Biochemist: What is the starting design, and how does it sit on its target?

Structural biologist: It is an 88-residue minibinder against a DUF6457 domain-containing protein from Actinomycetes.

Target: MGGVLDDWTRQVVDELDLDPAVLDQRLVLDVAREVAHGVTRPAAPLGTFLLGVMVGRGAPLPEAAAQLAKLAEEWRNRGSGR

Starting binder: SEEDFEEVDELLEGEEDADELKRLFVEVVKAAIKIAVNEPNGLKIAGTALYYFLLALLETGYISEDLKKKLGKKAIKKVKKAVKKAAQ

Co-folded model of the target and the binder:
Amino acid sequence: MGGVLDDWTRQVVDELDLDPAVLDQRLVLDVAREVAHGVTRPAAPLGTFLLGVMVGRGAPLPEAAAQLAKLAEEWRNRGSGR
Amino acid sequence: SEEDFEEVDELLEGEEDADELKRLFVEVVKAAIKIAVNEPNGLKIAGTALYYFLLALLETGYISEDLKKKLGKKAIKKVKKAVKKAAQ
């Protein structure tokens, strides 16, 4: 677990009644790194915002994260590199 | 105007990537507001999206943990205010 959730995270969870399953920070951070490296650095926070929309609408986080990571890898492999 | 994010400029003062950060933050908060106001369960959806956005800003080096908390509070406040106004 690595310690206690920070105060802001705890506040967001409580105020917005977030599902504990969406709190798997490791999966989100892994996807963010893949998007930053596979697309561009600013794409990572935008891509993870969209991930959160998918998950908030009901998509399971592991599946949505894998989907986003695959899209970032496909973008990188097209040779545009930007 | 009511969409003025000038208080965000104050929070970002001195940040190396301030202009890019503001652009990202403004676009994401506008999108979050649209979702929160227009969708069933929209506040929860917007909150999840904002939570992940801020985690990614931290991971990719755009912000510190302290700035993440401050930006998070501003984002949630704006979204909740917009929802309250739309319910009038």

The binder's third helix lies across the target's helices, with its Y52 among target V28, T48, L51 and G52. Its second helix covers target P42, L46 and F49, and salt bridges ring the site. All structures and outcomes here are computed predictions rather than measurements, and real binding may differ.

Biochemist: Does the binder hold more tightly or more loosely with V28A and L50Q?

Structural biologist: More tightly, the prediction says, so this design becomes the template. A28 still meets target F49, and Q50 only grazes it, as the leucine did. Binder I35 shifts from target V53 to F49. Smaller alanine may let the helix settle closer, but neither mutation is tested alone.

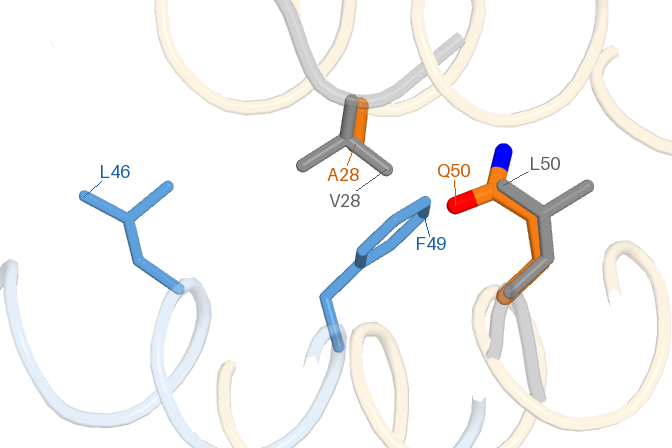
V28A and L50Q near target L46 and F49, with old side chains gray, new ones orange and target residues blue. Each close-up shows one of several predicted models, with close polar atoms joined by dashes; the discussion ignores those that don't recur across predictions.

Biochemist: E39A with I45Y: gain, loss or wash?

Structural biologist: A large predicted loss. A39 gives up the salt bridge to target R57. Y45 keeps target G56 and R57 but loses V53, perhaps because the ring fits less snugly than isoleucine.

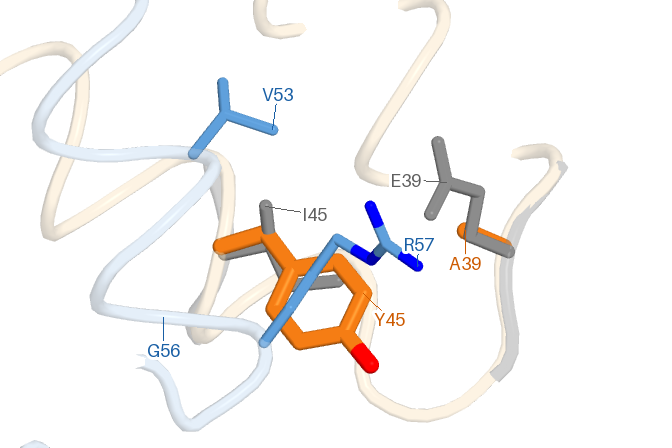
I45Y and E39A beside target V53, G56 and R57.

Biochemist: Would Y52I with E59W be an upgrade?

Structural biologist: No, a steep downgrade in predicted binding. Isoleucine lacks the tyrosine's hydrogen bond to the backbone of target V22 and no longer reaches target L51 or L61. W59 spreads over target D24, Q25, V28 and L29 but forfeits the salt bridge to R33. The added surface apparently cannot make up for those losses.

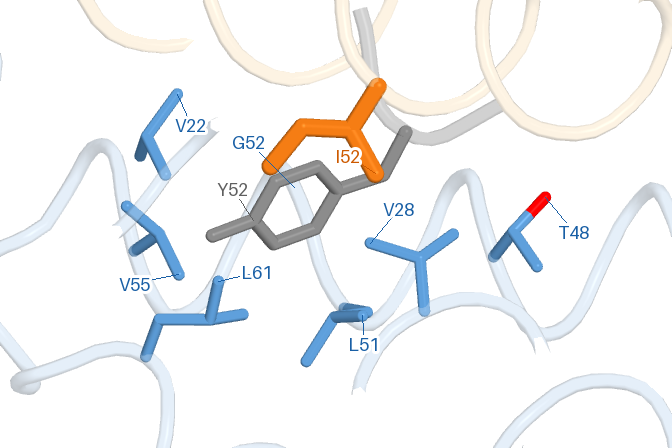
Y52I among target V22, V28, T48, L51, G52, V55 and L61.

Biochemist: Is binding tighter or looser with T48I, A56G and K69V?

Structural biologist: Tighter, as modelled, and all three carry forward. I48 keeps target G52 and trades V55 for L18, a hydrophobic partner that plausibly suits isoleucine. G56 only brushes target P45 and T48, where alanine rested, while V69 stays beside target D6. The credit belongs to the set.

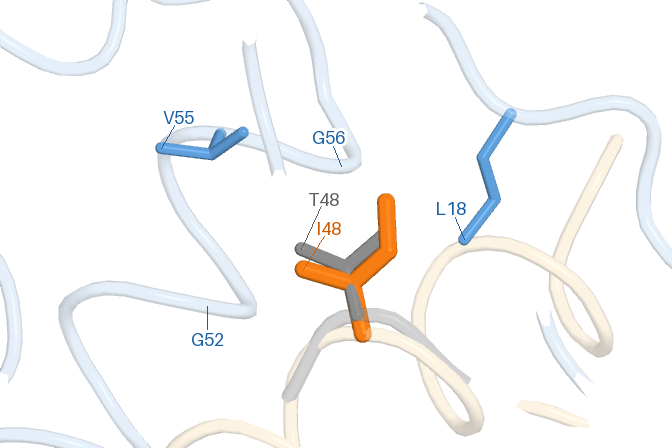
T48I with target L18, G52, V55 and G56.

Biochemist: Quick check on F53E with G56S: gain, loss or wash?

Structural biologist: A predicted loss, although S56 adds a hydrogen bond to target T48. E53 still lies against target P45 and F49, but now puts a charge where an aromatic ring met nonpolar surface. Stripping water from that carboxylate may cost more than the new bond returns.

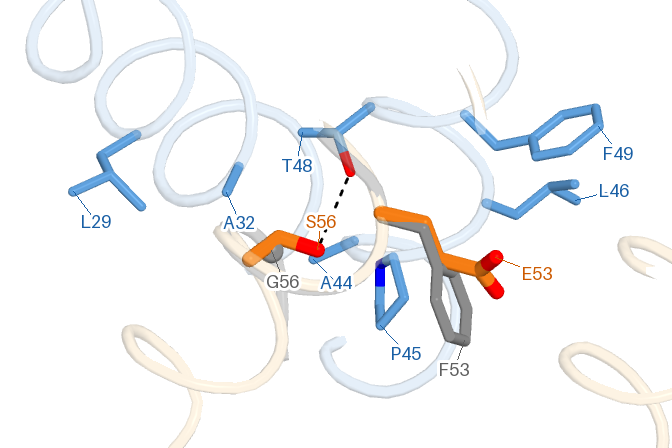
F53E and G56S near target P45, T48 and F49.

Biochemist: Suppose we swap in L54M and K68A. An upgrade?

Structural biologist: Yes, a predicted upgrade, and the new template. M54 touches target W8 as leucine did, and A68 drops the salt bridge to target D6. Elsewhere, binder K44 and Y51 gain hydrogen bonds to target D17 and T9 respectively. Flexible methionine may permit a subtle resettling, though the contacts give no clear cause.

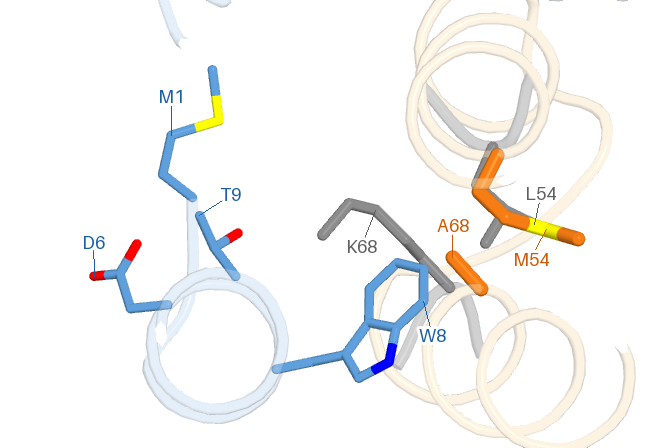
L54M and K68A near target D6, W8 and T9.

Biochemist: Do A32P and E59P tighten or loosen the hold?

Structural biologist: They are expected to loosen it greatly. P32 still meets target F49, but P59 loses target L29 and the salt bridge to R33. Both prolines fall in helices, where they cannot donate a backbone hydrogen bond. Distortion could explain why binder D17, E20 and L24 also lose contacts with target R41 and P42.

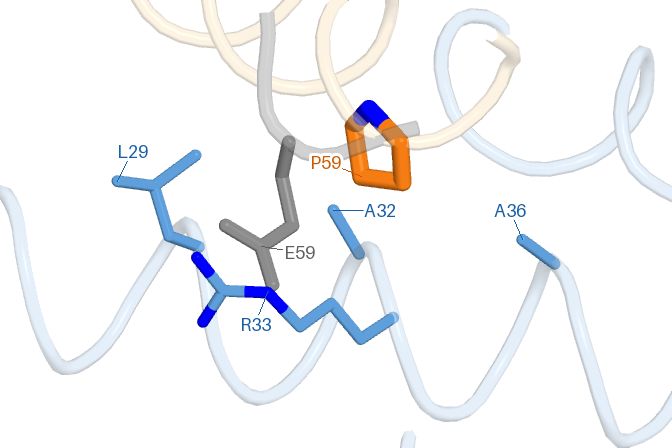
E59P beside target L29, A32, R33 and A36.

Biochemist: Y51F, E59T and G61A: gain, loss or wash?

Structural biologist: A heavy loss in the prediction. F51 still lies against target W8 and T9, but without a hydroxyl it loses the hydrogen bonds to T9 and Q25. T59 stays near target R33 with no charge to pair with it, while A61 keeps its backbone bond to target R41. The missing polar links are the likely cost.

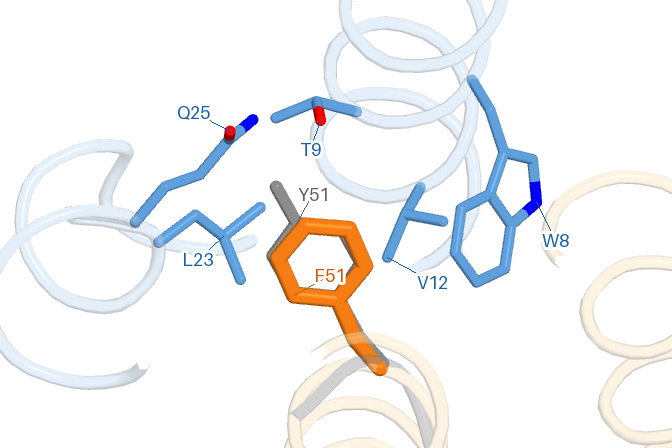
Y51F among target W8, T9, V12, L23 and Q25.

Biochemist: Would Y62W with D66G improve binding?

Structural biologist: No, it is predicted to be much weaker. W62 covers target R41 and P42 as tyrosine did, and position 66 hardly meets target V4 either way. However, binder T60 and G61 lose their backbone hydrogen bonds to target R41. The larger ring may displace the loop, or glycine may loosen the following helix.

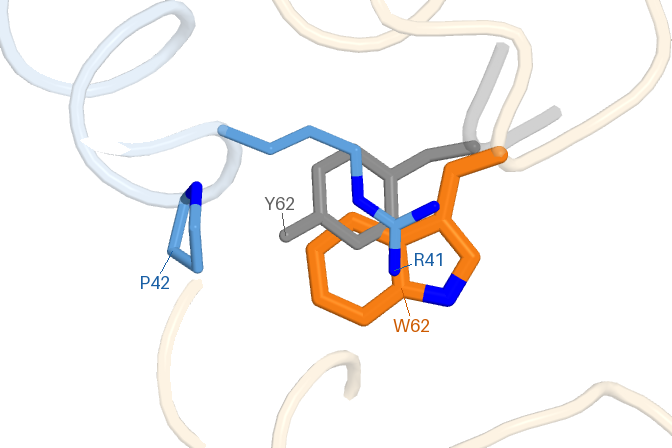
Y62W against target R41 and P42.

Biochemist: Tighter or looser with Y52S and T60D?

Structural biologist: Far looser, by the prediction. Serine keeps only target T48, abandoning the hydrophobic pocket and the bond to target V22. D60 gains a salt bridge to target R41, but binder D17 loses its own. The emptied pocket probably matters most.

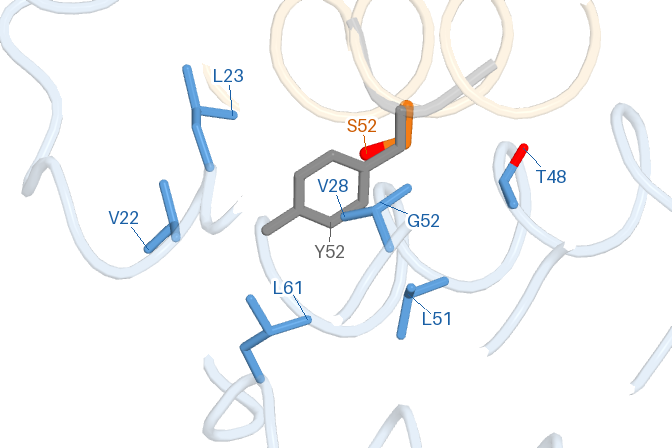
Y52S with target V22, V28, T48, L51, G52 and L61.

Biochemist: Are A28R, K44M and K80P a gain, a loss or a wash?

Structural biologist: A computed loss. R28 reaches target L46 as well as F49, bringing charge to a nonpolar patch. M44 exchanges target L18 and the hydrogen bond to D17's backbone for contact with target G56. P80 loses the salt bridge to target E15. Any of these could contribute.

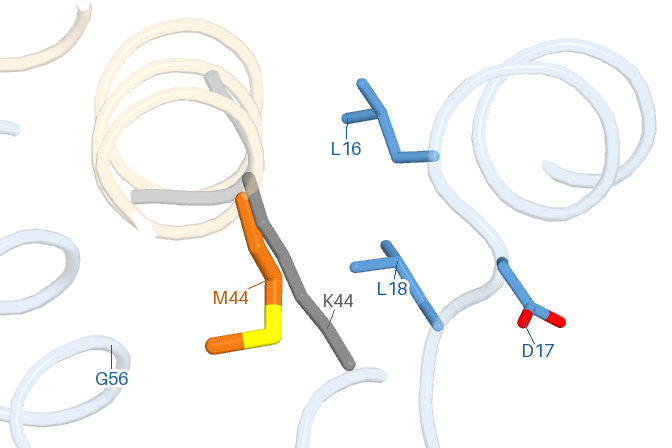
K44M near target L16, D17, L18 and G56.

Biochemist: Suppose we use A49R and F53Y. Is that an upgrade?

Structural biologist: No, a major predicted downgrade. The binder's alanine sits against target F49 and G52, whereas arginine leaves G52 for V53. Y53 keeps target P45 but loses F49. I suspect the site is too tight and nonpolar for these additions, since binder contacts with target R41 and P42 also go.

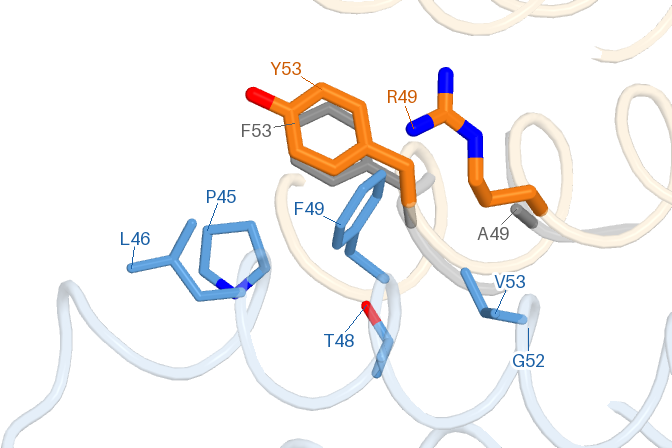
A49R and F53Y near target P45, F49, G52 and V53.

Biochemist: Does a design with L24I and L55R bind more tightly or more loosely?

Structural biologist: Much more loosely, in the model. I24 retains target L46 but lets go of P42. R55 leaves target V28 for L5, and binder Y51 loses its hydrogen bond to target Q25. Leucine's shape and lack of charge may suit both spots better.

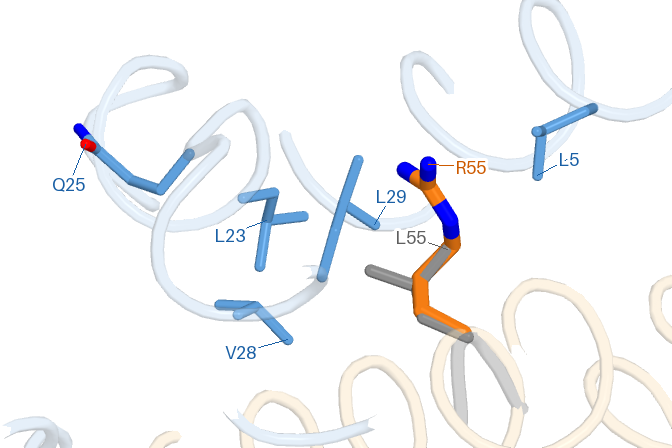
L55R near target L5, Q25 and V28.

Biochemist: D17E with Y51K: gain, loss or wash?

Structural biologist: A predicted loss. E17 preserves the salt bridge to target R41, although binder E20 and L24 slip off target P42. K51 keeps target W8 and the hydrogen bond to T9, but not the one to Q25. Like phenylalanine, lysine seems to do only part of the tyrosine's job.

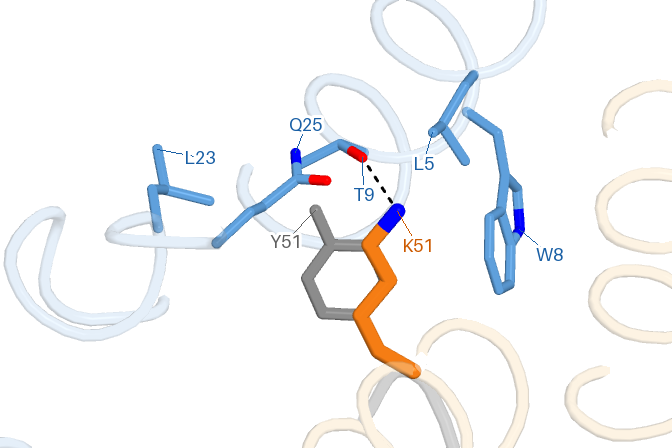
Y51K with target W8, T9 and Q25.

Biochemist: Would I35L and N41F be an upgrade?

Structural biologist: No, more of a wash in predicted binding, so the template stays. L35 meets target F49 and V53 just as isoleucine does. The binder's N41 only skims target G56, and F41 finds no stable partner, so little changes.

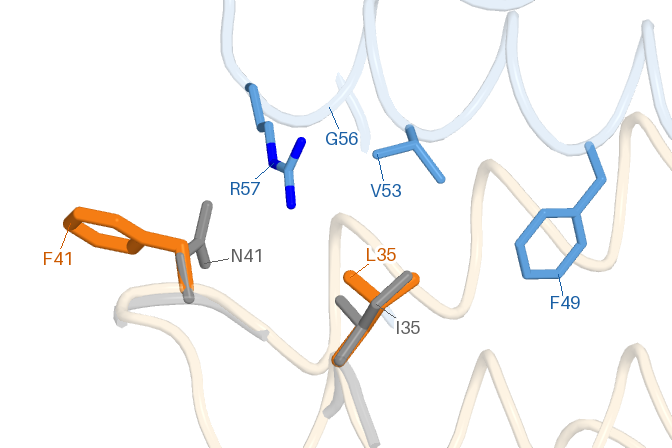
I35L and N41F near target F49, V53, G56 and R57.

Biochemist: Is binding tighter or looser with I45T, Y52I and Y62D?

Structural biologist: Far looser, as predicted by the model. T45 gains a hydrogen bond to the backbone of target G56 but loses R57. I52 again misses target L61 and the bond to V22, and this time V55 too. D62 leaves target P42 and scarcely reaches R41. Shrinking all three side chains probably removes too much packing.

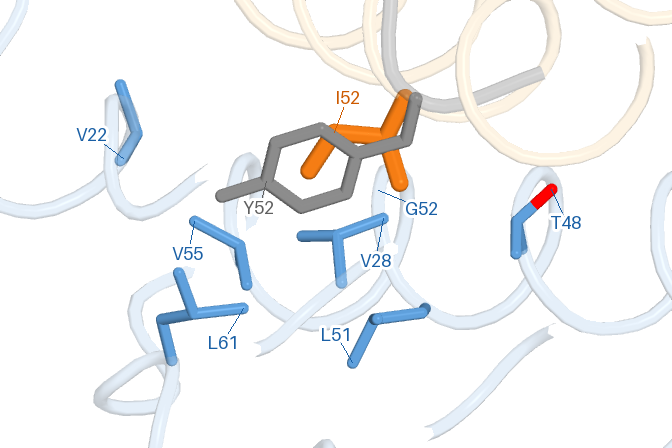
Y52I with target V22, V28, T48, L51, G52, V55 and L61.

Biochemist: Which design comes out best overall?

Structural biologist: The template carrying V28A, T48I, L50Q, L54M, A56G, K68A and K69V. Its predicted binding is far better than the starting design's, and its interface is modelled with confidence.

Final binder: SEEDFEEVDELLEGEEDADELKRLFVEAVKAAIKIAVNEPNGLKIAGIAQYYFMLGLLETGYISEDLAVKLGKKAIKKVKKAVKKAAQ

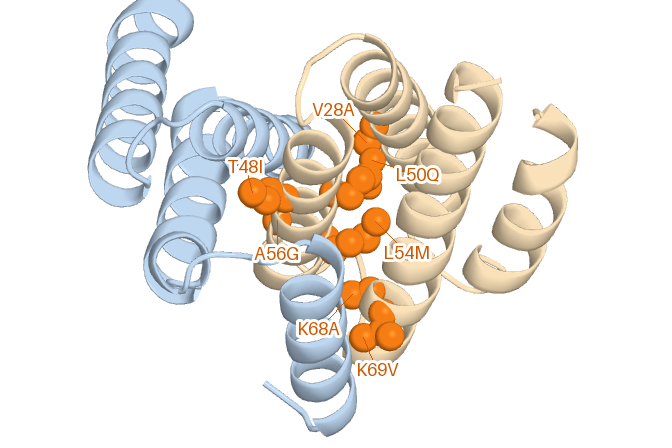
The final complex, with the target pale blue, the binder pale orange and side chains that differ from the start as orange spheres.

Biochemist: So what does this target want from a binder?

Structural biologist: The mutations come in groups, so single positions are judged by inference. The predictions favor a hydrophobic third helix with two tyrosines that both pack and hydrogen bond. Binder Y52 fills the pocket around target V28, L51 and L61 and bonds to V22's backbone, while binder Y51 links target T9 and Q25. Every design replacing either does worse.

Around target F49, they favor small binder residues at 28 and 49, phenylalanine at 53, and isoleucine or leucine at 35. Binder I45, I48 and L55 supply further nonpolar contact, and binder L24 and Y62 cover target P42.

At the rim, they favor keeping binder E59 with target R33, E39 with R57, and the backbone of binder T60 and G61 against target R41, although the salt bridge to target D6 appears dispensable. They disfavor charges on the nonpolar face, prolines within helices, and smaller side chains in place of the interface tyrosines.